A tryptophan sits among the acidic side chains of a largely helical surface, and that surface was our binding site. The target was a pectinesterase inhibitor domain-containing protein from flowering plants, and the binder was a 63-residue minibinder that met it with two helices.

The target sequence: MEKPQQSLLTLTLLLLLFISTTSASSTALYASSCSHARYPSLCVRTLSAFAGTSAQTPSDVARAAVSAALSAARNASSFLSSAASTARAGRQGKAIRDCVEQISDSVDELSETLTELRRLHPGTFKWQMGNAETWVSAALTNDDTCLDGVAASGDAAGAGAAVVIKRRISGVARVTSNALYLVNRLASSRGKP

The starting binder: DEEKQKKMLEKVLKRAEAKLEYFAKKDDDDDDDDDDDEYKKEMSPVTTNAYERAKRQLRRFDQ

Predicted complex (target, then binder):
């Protein structure tokens, strides 16, 4: 009786220690990876949400960050398409439609980044990371162009749609900025284990 | 596949060039204020990198 009870308690305590150690390791990896990102707290939250505790390498971290940026860009693309369908003709309506195109390009570029990161090979690593840096840099540029276009289109009344659009796309740009940082960090590692 | 990559790089180059021209004009007009100066200063190098990389990569398709 006591021997089986004591063994079960011991196994339960060992499992809890194992779970705690695994969770602490992921937290330390994300904190270390994100420490010099433009938005470090957002970076850690993003990786925790998209990789949970499964990311173990700089490559895993970069893929998770780009996946998060891609998801954010896709959600923003859907939002912008809806906003464009109800926008009036005029400067603001044109800015929203231009933003639809900019964010669509960002989605395509982030999708290509993820394709590169999922198929990394030692012999082509430098070339593949160069491609990834091109695509993520372009994606962030597109996000920022959308923000500038909406800001420049503001009429005196300041439509509520413009405020929401700016907030939504700023969120995309911040996630994309962190993804760019982590892609650059992976590129600089030169595939070291 | 190569045709898709070329089209994407051409679009990157076009948008990055236009963005860099926009940065040049904005610096002339808004020299004395801005809450987001640090962020915008980082965007010029990012866009320059996209432009230069795309231009370099497009030379591969130079026919």
């Amino acid at each position: 009786m006591e021997k089986p009870q004591q063994s079960l308690l011991t196994l339960t305590l060992l499992l809890l220690l194992f779970i705690s150690t695994t969770s602490a390791s992921s937290t330390a990896l994300y904190a270390s990876s994100c420490s010099h990102a433009r938005y470090p707290s957002l970076c850690v939250r993003t990786l925790s949400a998209f990789a949970g505790t499964s990311a173990q390498t700089p490559s895993d971290v970069a893929r998770a960050a780009v996946s998060a940026a891609l998801s954010a860009a896709r959600n923003a693309s859907s939002f912008l398409s809806s906003a464009a369908s109800t926008a009036r003709a005029g400067r603001q309506g044109k800015a929203i439609r231009d933003c639809v195109e900019q964010i669509s390009d960002s989605v395509d570029e982030l999708s290509e980044t993820l394709t590169e990161l999922r198929r990394l090979h030692p012999g082509t690593f430098k070339w593949q990371m160069g491609n990834a840096e091109t695509w993520v840099s372009a994606a962030l540029t597109n996000d920022d162009t959308c923000l500038d276009g909406v800001a420049a289109s503001g009429d005196a009344a300041g439509a509520g749609a413009a405020v929401v659009i700016k907030r939504r796309i700023s969120g995309v740009a911040r996630v994309t900025s962190n993804a760019l940082y982590l892609v650059n960090r992976l590129a600089s590692s030169r595939g070291k284990p | 596949d190569e045709e898709k990559q070329k089209k994407m790089l051409e679009k990157v180059l076009k948008r990055a060039e236009a963005k860099l021209e926009y940065f040049a004009k904005k610096d002339d007009d808004d020299d004395d204020d801005d809450d987001d100066d640090e962020y915008k200063k980082e965007m010029s190098p990012v866009t320059t990198n996209a432009y230069e990389r795309a231009k370099r990569q497009l030379r591969r398709f130079d026919q």

Every structure and every change in binding here came from a prediction model, and nothing was measured. Each trial placed mutations in the binder and compared the variant with the best so far, which we'll call the working design.

## Trial 1: Arg15 and Glu38

We began with Arg15→Lys and Glu38→Asp. Arg15, on the first helix, lay against the target's Gln102 and formed a salt bridge with its Asp105. Glu38, on the second, only grazed the target's Arg38.

Given these mutations, the variant was expected to equal the starting design in binding. Lys15 kept the old partners and also paired with Glu101, while Asp38 made a backbone hydrogen bond with the target's Arg38. Keeping a positive charge at 15 probably preserved what mattered. Neither mutation was retained.

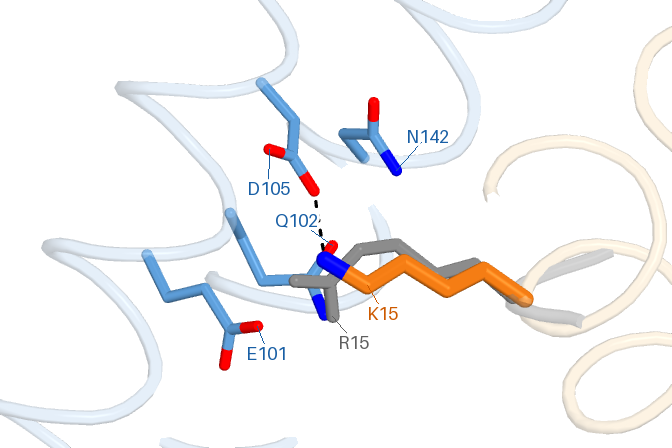
Arg15→Lys near Glu101, Gln102, Asp105 and Asn142, with the old side chain in gray, the new one in orange and target residues in blue. These views use one predicted model apiece and draw its polar contacts as dashes; some don't hold up in repeat predictions, and the text doesn't count them.

## Trial 2: Arg15

Next came Arg15→Ala alone, removing the side chain that reached the target's Gln102 and Asp105.

With this mutation made, predicted binding was far poorer. Alanine merely brushed the target's Asn142, and the binder's Lys11 no longer rested against Asp105. A methyl group cannot complement an acidic patch, which likely explained the loss. We kept the starting design.

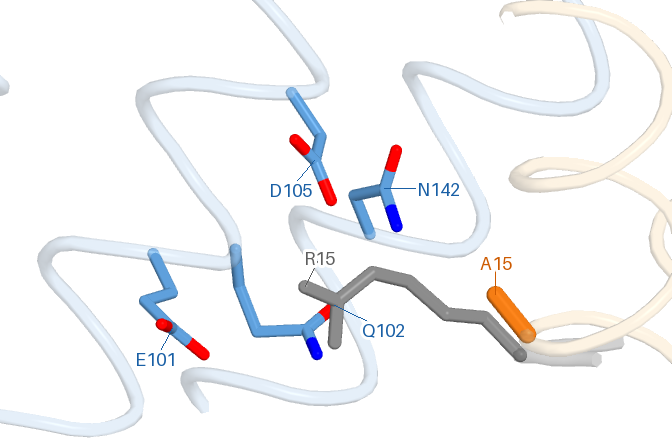
Arg15→Ala with the target's Glu101, Gln102, Asp105 and Asn142.

## Trial 3: Glu42 and Arg53

Glu42→Leu and Arg53→Val both fell on the second helix. Glu42 had formed a salt bridge with the target's Arg38, and Arg53 had lain across its Glu133 and Thr134, pairing with the glutamate.

In the prediction, this variant came out behind the working design. Leu42 made only glancing contact with the target's Arg38, Leu140 and Ser177, and Val53 leaned on Thr134. The salt bridges may have gone with too little in return, but we could not blame either mutation individually. Both were dropped.

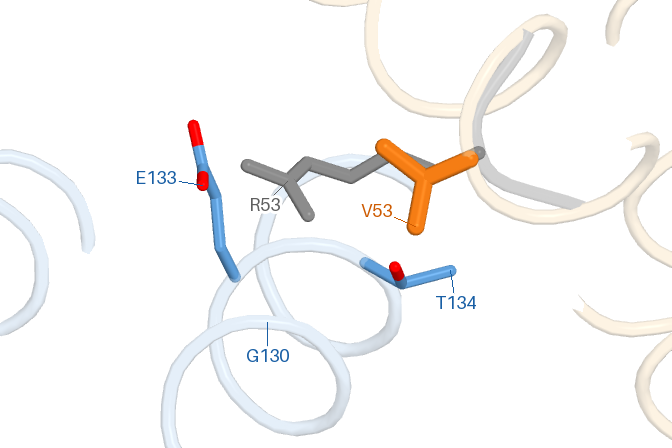
Arg53→Val with the target's Gly130, Glu133 and Thr134.

## Trial 4: Lys19

Now consider Lys19→His. This first-helix lysine ran past the target's Thr141 and Thr145 and formed salt bridges with Asp144 and Asp148.

Against the target, the modelled variant performed far worse than the working design and was discarded. Histidine still touched Thr141 and hydrogen-bonded to Asp144 and Thr145, but the salt bridges were gone. Being shorter and mostly neutral, it was probably a poor partner for the aspartates.

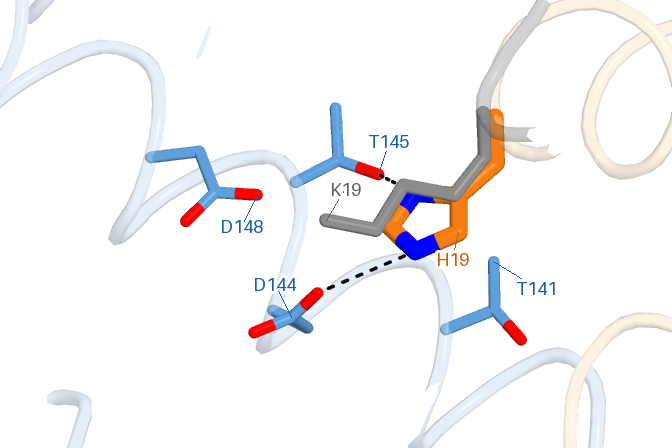
Lys19→His with the target's Thr141, Asp144, Thr145 and Asp148.

## Trial 5: Lys19 and Glu38

Lys19→Gln came with Glu38→Ser, replacing the lysine paired with the target's Asp144 and Asp148 and the glutamate that skimmed its Arg38.

Note the prediction here: affinity weakened sharply. The model could not place the binder with confidence, so there were no contacts to read. Lost charge at 19 would fit the histidine result, though the serine might have contributed. We kept neither.

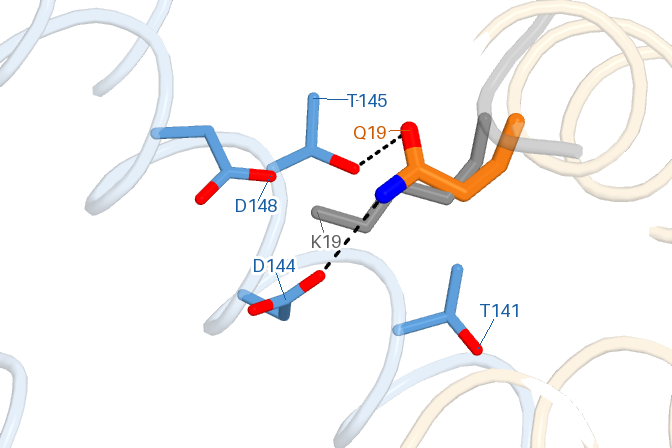
Lys19→Gln with the target's Thr141, Asp144, Thr145 and Asp148.

## Trial 6: Lys19 and Gln57

Lys19→Arg changed the same partner of the aspartates, while Gln57→Ala removed a second-helix side chain that hydrogen-bonded to the target's Asn131 and Thr134.

Incorporating both left predicted affinity about the same. Arg19 maintained the salt bridges and hydrogen-bonded to Thr145, while Ala57 had no lasting contact. Arginine apparently supplied the necessary charge, and Gln57 looked dispensable in this pairing. The working design stood.

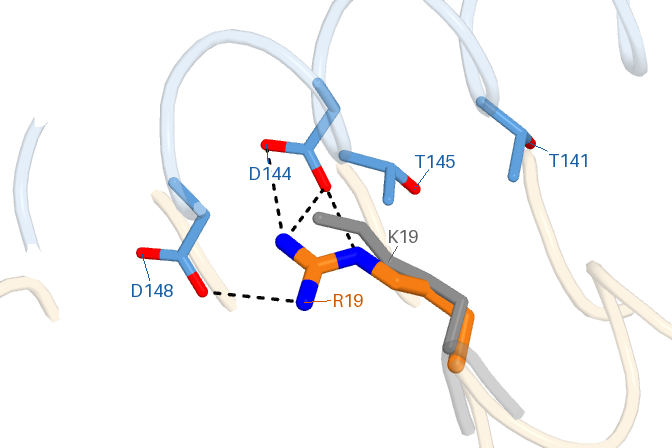
Lys19→Arg with the target's Thr141, Asp144, Thr145 and Asp148.

## Trial 7: Lys40

Lys40→Gly took away a lysine that reached the target's Asp144 and Asp148 from the second helix.

Given this mutation, the variant was expected to fall far short of the working design, and it was set aside. Gly40 made no steady contact with the target. The aspartates seemed to need a positive partner from each helix, although glycine may also have loosened the helix itself.

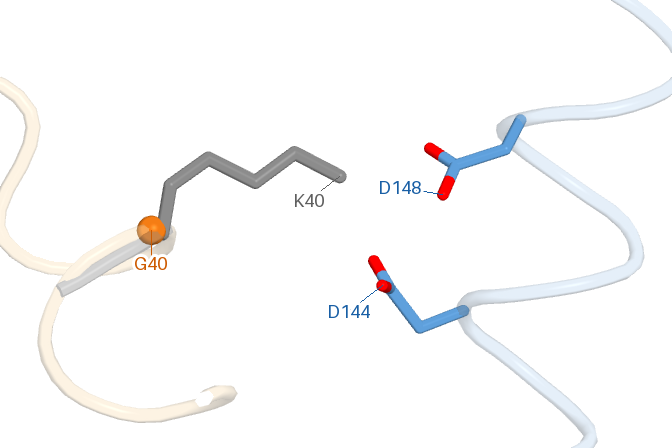
Lys40→Gly with the target's Asp144 and Asp148.

## Trial 8: Gln5 and Glu42

Here we had Gln5→Tyr and Glu42→Tyr. Gln5, early in the first helix, scarcely reached the target's Trp135, the tryptophan we opened with. Glu42 was paired with the target's Arg38.

With both made, binding was predicted to be better. Tyr5 settled against Trp135 and hydrogen-bonded to it. Tyr42 gave up the salt bridge but lay against the target's Arg38, Leu140 and Ser177, hydrogen-bonding to the serine. Tyrosine offers a broad ring and a polar tip, which plausibly suited these mixed surfaces, where leucine at 42 had made little contact. The credit belonged to the pair, and this became the working design.

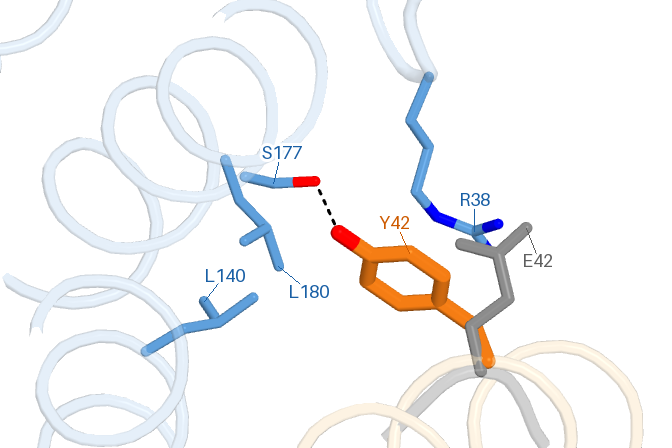
Glu42→Tyr with the target's Arg38, Leu140, Ser177 and Leu180.

## Trial 9: Arg53

On that background came Arg53→Gly, removing the arginine that lay over the target's Thr134 and paired with its Glu133.

Tested in the model, it came out ahead of the working design. Glycine hardly touched Thr134, but elsewhere Tyr5 met the target's Glu112, and Lys11 and Arg15 gained salt bridges to its Glu101. Local contacts did not explain the gain. Perhaps removing bulk let the binder seat differently, something the branched valine tried earlier might not have allowed. Gly53 was carried forward with the tyrosines.

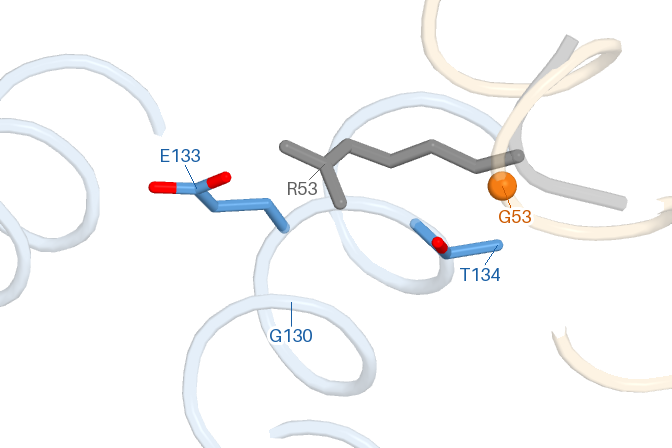
Arg53→Gly with the target's Gly130, Glu133 and Thr134.

## Trial 10: Ala54

One position along, Ala54→Asn replaced a small residue in light contact with the target's Thr134.

Against the target, this variant was computed to perform far worse than the working design, and no reliable pose emerged. Asparagine is larger, more polar and less at home in a helix, so crowding or a disturbed fold was possible, but we had no contacts to judge by. Alanine stayed.

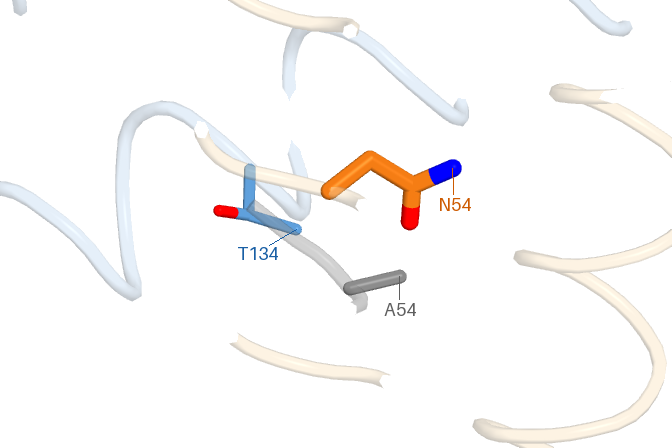
Ala54→Asn near the target's Thr134, with the variant laid onto the earlier design's pose.

## Trial 11: Lys4 and Lys19

Lys4→His was combined with Lys19→Arg. Lys4 had paired with the target's Glu112 at the start but by now had no steady partner, while Lys19 still held Asp144 and Asp148.

The point to note was that predicted affinity stayed about as it was. His4 found no partner either, and Arg19 kept the salt bridges, so presumably little of consequence had changed. Neither was adopted.

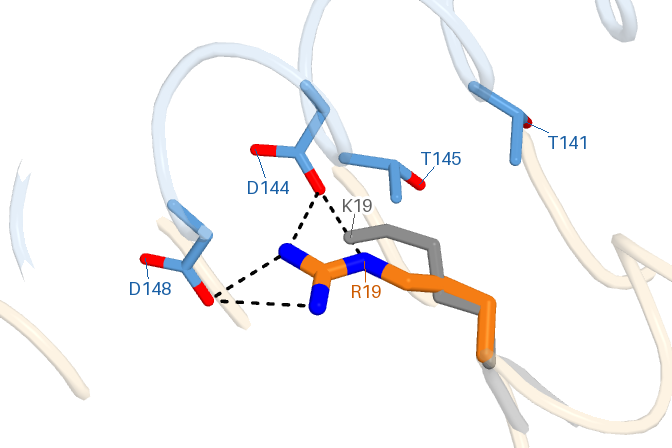
Lys19→Arg with the target's Thr141, Asp144, Thr145 and Asp148.

## Trial 12: Lys19 and Arg60

Lys19→Arg, at the aspartates, was next joined by Arg60→Leu. Arg60, late in the second helix, rested on the target's Trp127.

Incorporating the pair did not appreciably alter predicted affinity. Arg19 bridged the aspartates, and Leu60 rested on Trp127 in its turn, suggesting that this contact relied on hydrocarbon surface more than charge. The working design was unchanged.

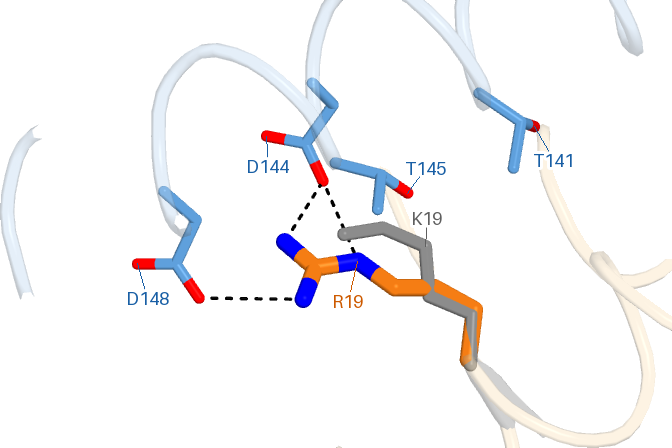
Lys19→Arg beside the target's Thr141, Asp144, Thr145 and Asp148.

## Trial 13: Lys19

Then Lys19→Arg was tried by itself, at the position facing the target's Thr141, Asp144, Thr145 and Asp148.

Given this mutation alone, the variant was expected to match the working design. Arginine again formed the salt bridges, the clearest sign that either long, positive side chain could serve here. Lysine remained.

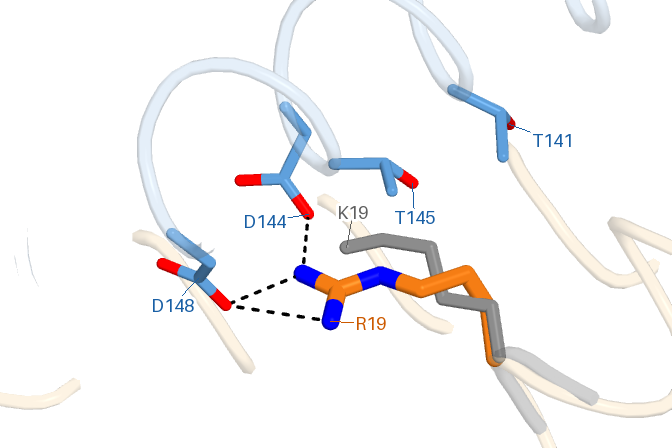
Lys19→Arg among the target's Thr141, Asp144, Thr145 and Asp148.

## Trial 14: Val12 and Arg15

Val12→Ala and Arg15→Asp both fell on the first helix. Val12 nestled against the target's Trp135 and Ala138, and Arg15 paired with its Glu101 and Asp105.

With these made, predicted binding was far poorer. The pose shifted, Ala12 only grazed Thr134, and Asp15 had no stable contact. Tyr5 also lost Glu112 and its hydrogen bond to Trp135. Charge repulsion and reduced packing were both plausible causes, and this trial could not separate them. Both mutations were dropped.

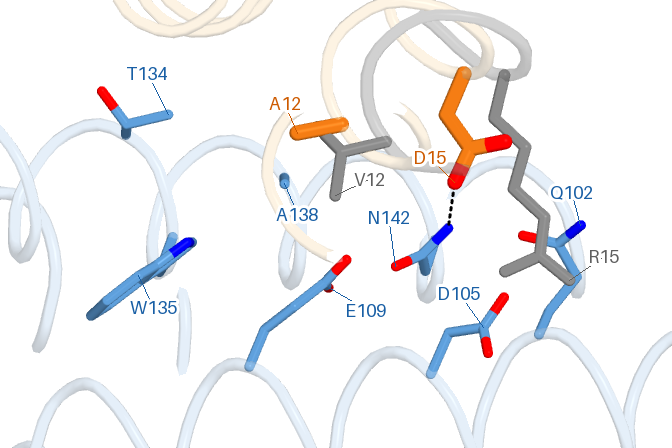
Val12→Ala and Arg15→Asp with the target's Gln102, Asp105, Glu109, Thr134, Trp135, Ala138 and Asn142.

## Trial 15: Lys4

Lys4→His now appeared alone, replacing a lysine with no persistent target contact.

When modelled, it came out level with the working design. Histidine likewise stayed clear of the target, which probably explained the indifference. We kept the lysine.

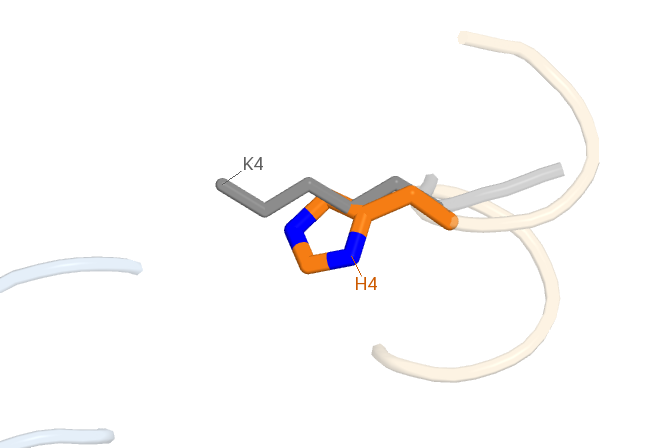
Lys4→His, with no target residue close enough to be drawn.

## Trial 16: Lys19 and Thr47

Lys19→Arg, at the aspartates again, came with Thr47→Ser. Thr47, on the second helix, sat against the target's Thr141 and hydrogen-bonded to it.

Against the target, the variant was predicted to perform on par with the working design. Arg19 held its salt bridges, and serine kept the hydrogen bond while losing the packing, so threonine's methyl group seemed to add little. Nothing was carried forward.

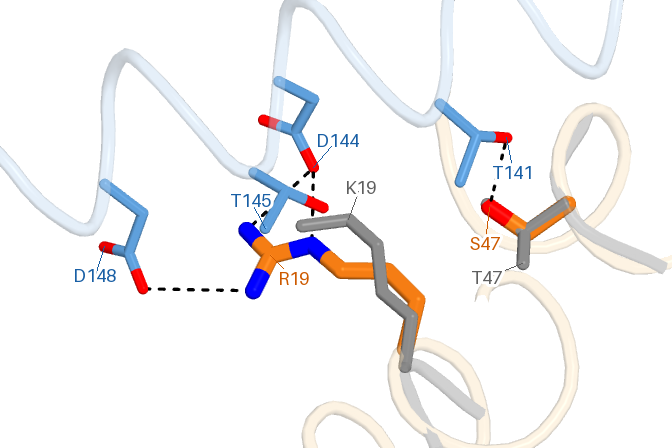
Lys19→Arg and Thr47→Ser with the target's Thr141, Asp144, Thr145 and Asp148.

## Trial 17: Lys19 and Asp32

Lys19→Arg was also paired with Asp32→Ala. While Lys19 engaged the target's aspartates, Asp32 lay in the loop between the binder's helices, without a regular partner on the target.

Here we noted essentially no change in predicted affinity. Arg19 bridged Asp144 and Asp148, and Ala32 stayed out of contact, consistent with a loop position outside the interface. The working design stood.

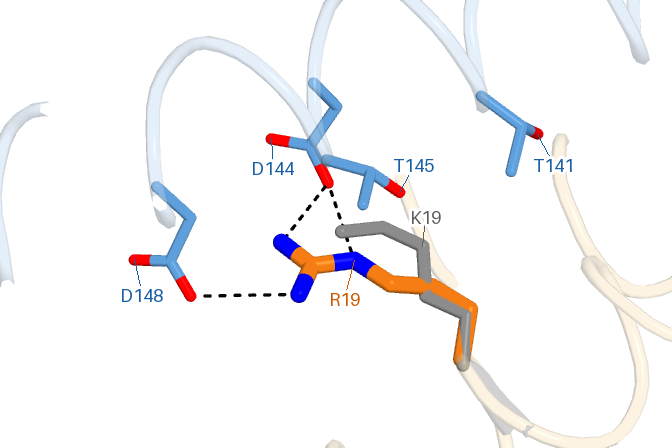
Lys19→Arg facing the target's Thr141, Asp144, Thr145 and Asp148.

## Trial 18: Arg56

Arg56→Tyr replaced a second-helix arginine that lay against the target's Trp127 and Gly130 and hydrogen-bonded to Asn131 and the Gly130 backbone.

Incorporating it left predicted affinity roughly unaltered, even though Tyr56 made no steady contact. The arginine's interactions apparently counted for less than their appearance suggested. The mutation was not retained.

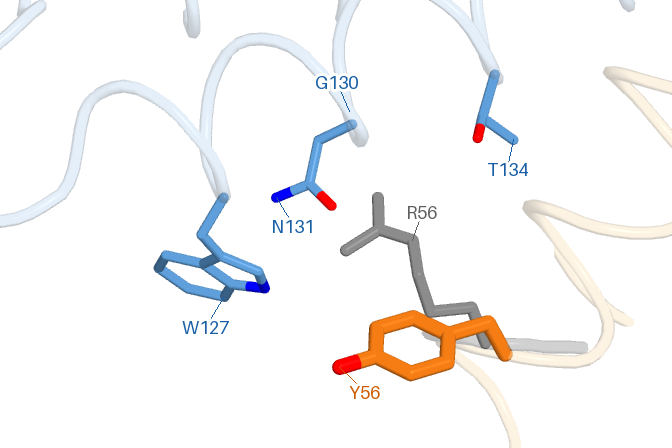
Arg56→Tyr with the target's Trp127, Gly130, Asn131 and Thr134.

## What the target asked of a binder

The best design overall came from trial 9 and carried Gln5→Tyr, Glu42→Tyr and Arg53→Gly. Its interface was modelled with confidence, and it was predicted to bind better than the start.

Its sequence: DEEKYKKMLEKVLKRAEAKLEYFAKKDDDDDDDDDDDEYKKYMSPVTTNAYEGAKRQLRRFDQ

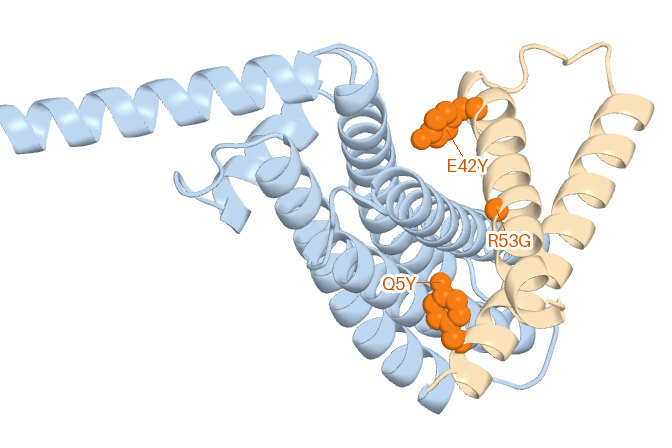
The final complex, with the target in pale blue, the binder in pale orange and the side chains that differ from the start as orange spheres.

Above all, the predictions favored long, positive side chains facing the target's acidic patches: binder position 15 toward Glu101 and Asp105, and positions 19 and 40 toward Asp144 and Asp148. Lysine and arginine both served at 15 and 19.

They also favored tyrosines at 5 and 42, tested only together, against the target's Trp135 and its Arg38, Leu140 and Ser177. Nonpolar residues filled out the interface, with the binder's Met8, Leu9 and Val12 around Trp135 and its Met43 and Val46 on Leu140, though none was tested alone. Near the target's Thr134, glycine was preferred to arginine at 53, and alanine to asparagine at 54. Positions 4, 32, 47, 56, 57 and 60 tolerated the substitutions tried.

What the predictions warned against was removing or reversing the positive charge at 15, or losing it at 19 or 40. At 19, even a side chain that still made hydrogen bonds was no substitute.